The DUF4412 domain-containing protein from Alphaproteobacteria poses a problem of fit. Its site spreads over strands, helices and loops, mixing greasy side chains with polar and charged ones, and a three-helix minibinder must cover it without stranding polar groups away from water.

Target sequence: MTSRFLPIFRRGYEAGARRRAGAGLLLLAMSTAPGFAATPRLLPDRDASAIYQVSQPGKPEQTWRIRFDAAAGLVRATSLSGTPMPMTALLDLHSGRAQLVLPQMHALVNVPGLSGAMGQVMAMRGAHFTPLGTATIAGYRCTRYLVLRRNASGTACLTPDGFALAASGSDPHGRVSVQALSLHIGPQPAGDFEPPMGYSEVTLPPQMLASLLGQ

Starting binder: MLLIILFILALANFIDKQYKKSGNDEEAWKRLKNFAKKIKNGDDDDDTKDVLDELKRAFSFFFSFV

All structures and outcomes here are a prediction model's estimates, not measurements. Each variant is compared with the parent, the best design so far.

## Variant 1

Problem: L3N with L55H: good idea or bad idea for binding?

Solution: Bad idea; predicted binding drops. In helix 1, Asn3 keeps leucine's contacts with target Val121 and Met124 and adds a backbone hydrogen bond to Val121. In helix 3, His55 keeps target Leu212 but loses Met208. Both swaps put polar groups against greasy surfaces, a plausible cost.

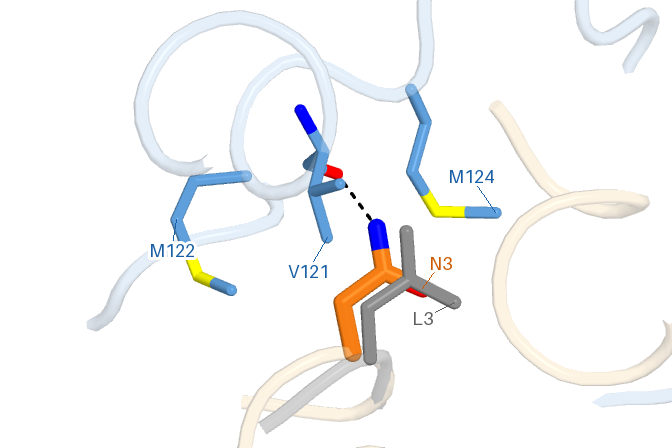
L3N beside target Val121, Met122 and Met124, with the old side chain gray, the new one orange and target residues blue. Here and below, any dashes link polar atoms that lie close in one sampled model; only those that persist from model to model count as bonds in the text.

## Variant 2

Problem: Briefly: L55M plus F65L, and binding?

Solution: The pair is predicted to impair it. Met55 keeps target Met208 but loses Leu212. In helix 3, Phe65 rests on target Ala152 and Ser153, whereas leucine only grazes that area. Either loss could matter.

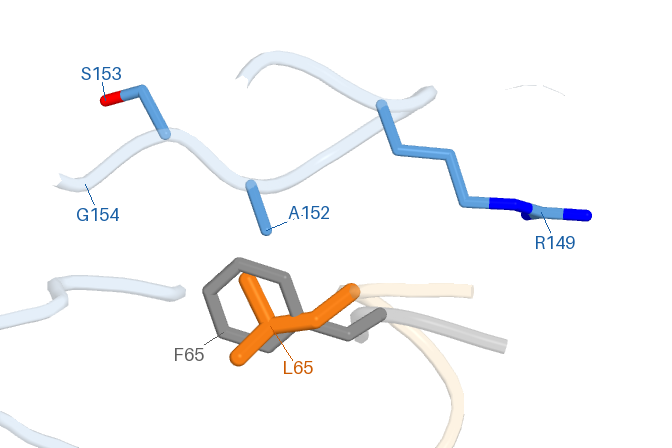
F65L near target Arg149, Ala152 and Ser153.

## Variant 3

Problem: Would L11F with V66D hurt the binder's grip?

Solution: Yes, modelled binding weakens sharply. In helix 1, Phe11 meets target Leu100 and Val111 more fully than leucine does. At the tail, however, Asp66 loses valine's contact with target Val121 and its backbone hydrogen bond to Arg149, possibly outweighing that gain.

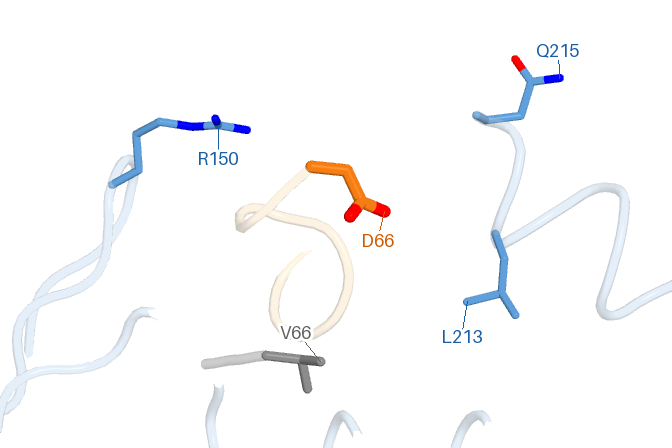
V66D near target Arg150 and Leu213, with the old binder overlaid on the new pose.

## Variant 4

Problem: Is I8M a good or bad idea?

Solution: Bad; computed affinity falls. Ile8, in helix 1, sits against Trp64, Ala77 and Ala89 on the target's strands. Methionine keeps Ala89 and reaches Leu91 but leaves the others, suggesting that a branched side chain fits better.

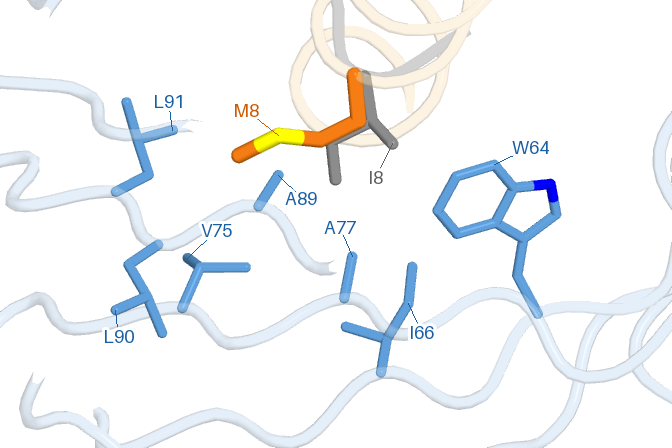
I8M among target Trp64, Ala77, Ala89 and Leu91.

## Variant 5

Problem: What do F62G and F65L do to binding?

Solution: They impair it, by prediction. Gly62 gives up phenylalanine's contact with target Val121 and may loosen helix 3. Leu65 moves from target Ala152 and Ser153 to Ser168 and Val176. Their separate costs are unknown.

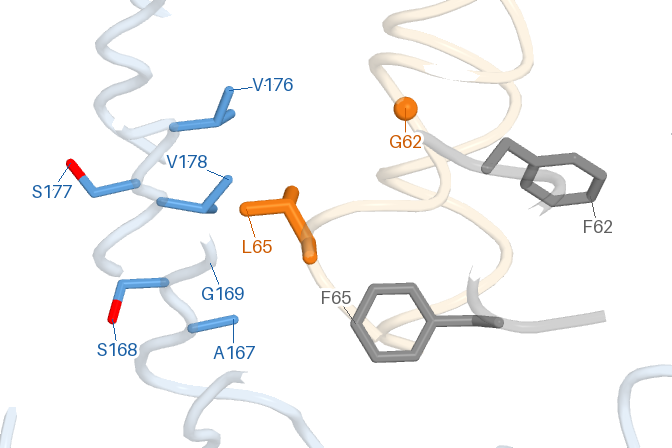
F65L and F62G with target Ser168 and Val176, the old binder overlaid on the new pose.

## Variant 6

Problem: Would N41D with F63V weaken the grip?

Solution: No, it is expected to improve, and this variant becomes the parent. Position 41, in helix 2, has no lasting target contact as either residue. In helix 3, Val63 keeps target Leu212 but loses phenylalanine's contact with Leu213. These contacts do not explain the gain.

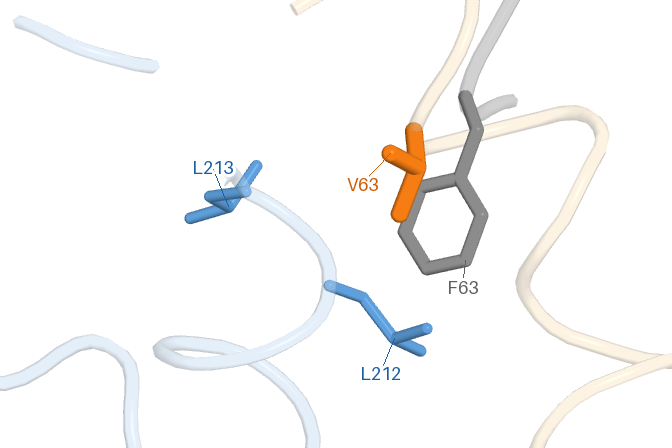
F63V beside target Leu212 and Leu213.

## Variant 7

Problem: F59L: good idea or bad idea?

Solution: Bad idea; predicted binding drops steeply. Phe59, in helix 3, only brushes target Leu209 and Leu212, while leucine settles against Leu212. Distant binder Met1 and Leu2 lose contacts, so the ring may support the overall fit.

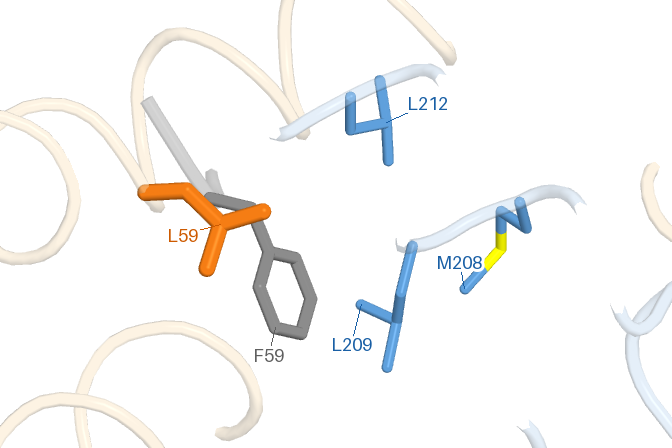
F59L near target Met208, Leu209 and Leu212.

## Variant 8

Problem: Briefly: L55I plus S64F, and binding?

Solution: Modelled binding suffers greatly. Ile55 adds target Leu212 to the parent's Met208 contact. In helix 3, Ser64 hydrogen-bonds to target Asp171; phenylalanine cannot, and leans on Ala152 instead. That lost bond is a plausible cause.

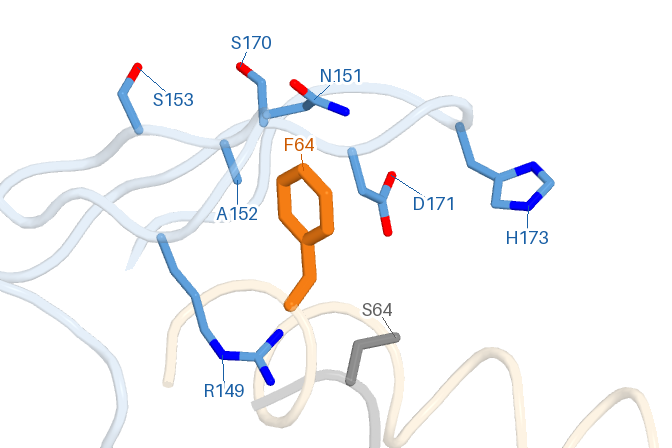
S64F near target Ala152 and Asp171.

## Variant 9

Problem: Would D16Y with S64H hurt the grip?

Solution: Yes, severely, according to the prediction. In helix 1, Tyr16 touches target Pro84 just as aspartate does. His64 trades the bond to target Asp171 for contact with Asn151. Both bulky replacements for Ser64 lose that bond, though neither is tested alone.

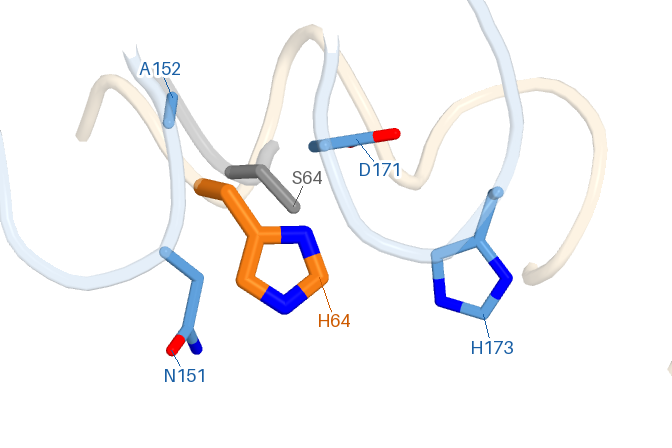
S64H near target Asn151 and Asp171.

## Variant 10

Problem: Is F7L with F14Y a good or bad idea?

Solution: Bad; computed affinity falls a long way. In helix 1, Phe7 spans target Leu91, Ala98, Leu114 and Leu209, while leucine retains only Leu114. Position 14 makes no consistent target contact either way, so an underfilled pocket is the likelier cause.

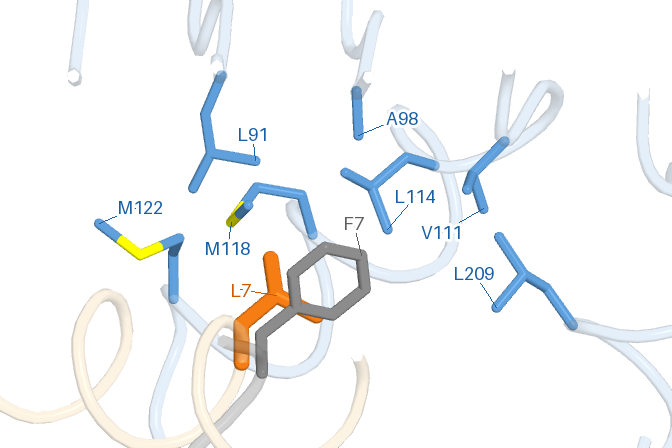
F7L among target Leu91, Ala98, Leu114 and Leu209.

## Variant 11

Problem: How do L6I and I8M affect binding?

Solution: They are predicted to impair it heavily. In helix 1, Ile6 loses leucine's faint touch on target Val176. Met8 again abandons target Trp64 and Ala77, echoing its behavior alone.

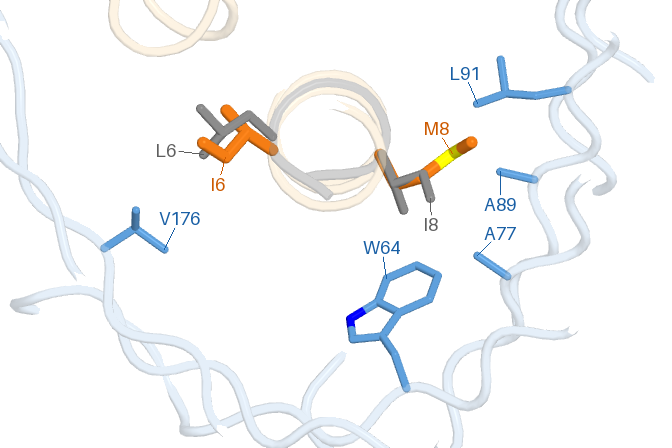
I8M and L6I with target Trp64, Ala77, Ala89, Leu91 and Val176.

## Variant 12

Problem: Would I8L loosen the grip?

Solution: Yes, expected binding is far weaker. Leucine keeps target Ala77 and Ala89 but misses Trp64 and Leu91. It is isoleucine's isomer, so shape probably matters more here than greasiness. Like methionine, it loses the tryptophan.

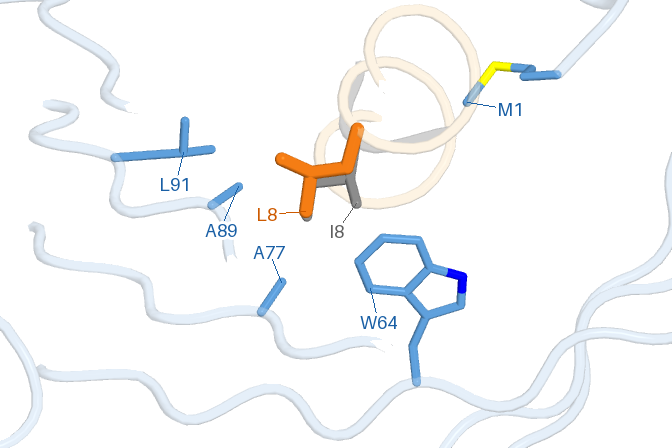
I8L among target Trp64, Ala77, Ala89 and Leu91.

## Variant 13

Problem: F61I: good idea or bad idea?

Solution: Good idea; predicted affinity rises, giving a new parent. In helix 3, Ile61 leaves phenylalanine's target neighbors Gly169, Ser170 and Asp171, keeps Gly174 and Val176, and adds Arg175. Binder Ser60 now hydrogen-bonds to target Asp171, perhaps because the smaller side chain makes room.

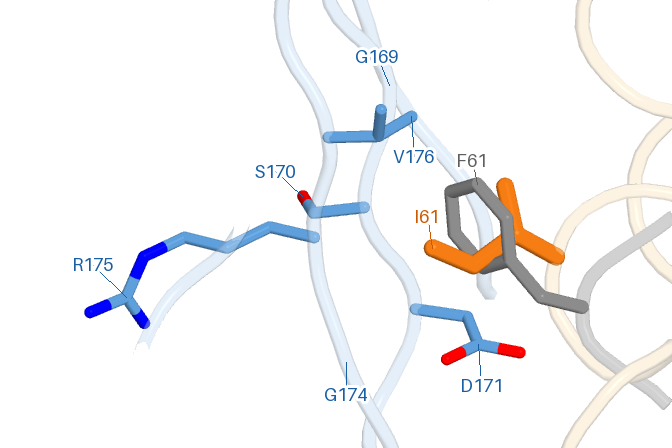
F61I beside target Asp171, Gly174, Arg175 and Val176.

## Variant 14

Problem: Briefly: D25P plus W29K, and binding?

Solution: Modelled binding improves, and both helix 2 swaps carry forward. Pro25 keeps aspartate's contacts with target Gln104 and Met105. Lys29 keeps target Met105 and Ala107, sheds tryptophan's contacts with Val109 and Ser200 through Val202, and hydrogen-bonds to the Met105 backbone. That bond or proline's rigidity may help.

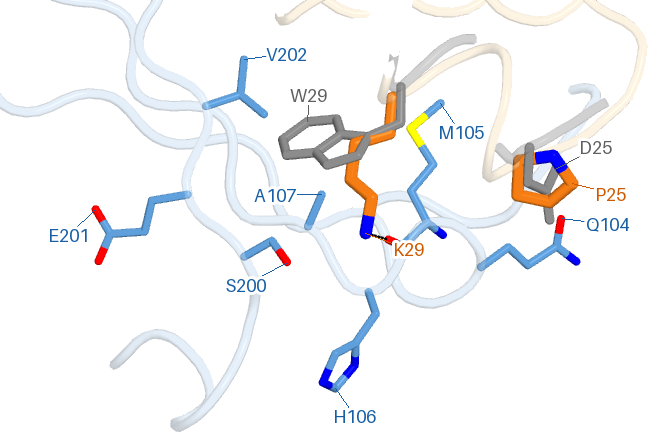
W29K and D25P near target Gln104, Met105, Ala107 and Val202.

## Variant 15

Problem: Would A12S with K56F hurt the grip?

Solution: No, predicted binding holds about steady, and the parent stays. Ser12 in helix 1 still touches target Trp64, and Phe56 in helix 3 still touches target Leu212. With the same partners, little change seems reasonable.

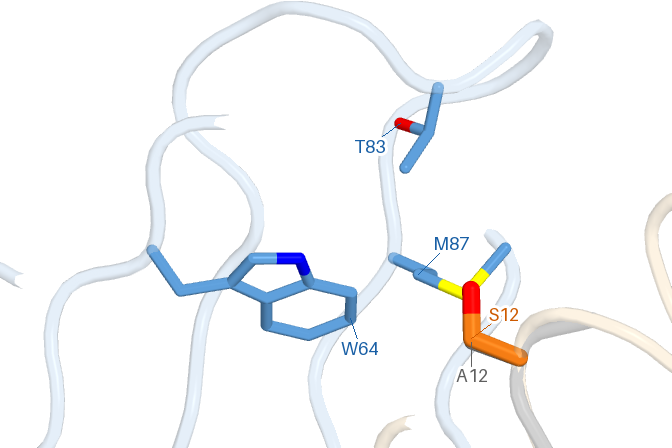
A12S beside target Trp64, Thr83 and Met87.

## Variant 16

Problem: Is L3P with V63I a good or bad idea?

Solution: Neither, really; computed binding barely changes, and the parent stays. Pro3 keeps target Met124 and trades Val121 for Leu42 and Met122. Ile63 adds target Leu213, and its backbone hydrogen bond shifts from Arg150 to Arg149. Gains and losses may cancel.

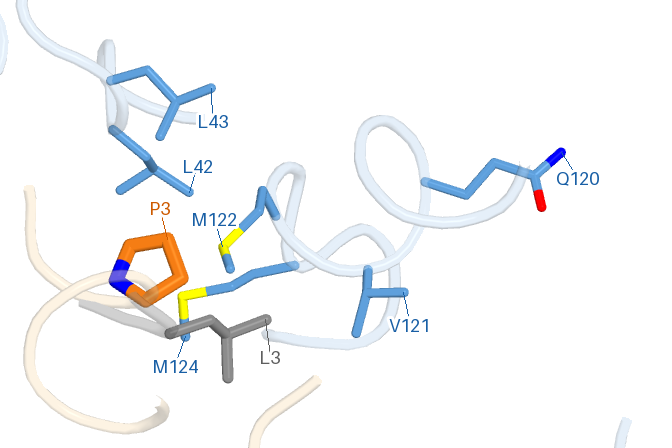
L3P near target Leu42, Val121, Met122 and Met124.

## What this target wants

The best design is variant 14, carrying D25P, W29K, N41D, F61I and F63V. Its predicted binding is far better than the start's, and its interface is modelled with confidence.

Final binder: MLLIILFILALANFIDKQYKKSGNPEEAKKRLKNFAKKIKDGDDDDDTKDVLDELKRAFSIFVSFV

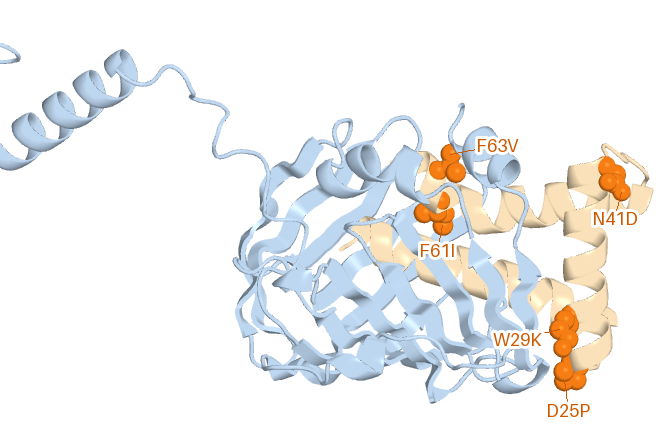
The final complex, with the target pale blue, the binder pale orange and side chains that differ from the start as orange spheres.

The predictions favor a greasy, closely fitted helix 1: isoleucine at binder position 8 against target Trp64 and, less certainly, an aromatic ring at 7 between target Leu91 and Leu114. In helix 3, they favor Phe59 by target Leu209 and Leu212, and isoleucine over phenylalanine at 61. Single swaps support the choices at 8, 59 and 61.

Evidence from paired swaps is weaker. It favors small hydrogen-bonding Ser64 facing target Asp171, and nonpolar Leu55, Phe62, Phe65 and Val66, with valine or isoleucine at 63. In helix 2, it favors Pro25 together with Lys29 at target Met105.

The predictions argue against reshaping Ile8, shrinking Phe7 or Phe59, crowding position 64 and placing an acidic side chain at 66. Fit appears to count for more than bulk.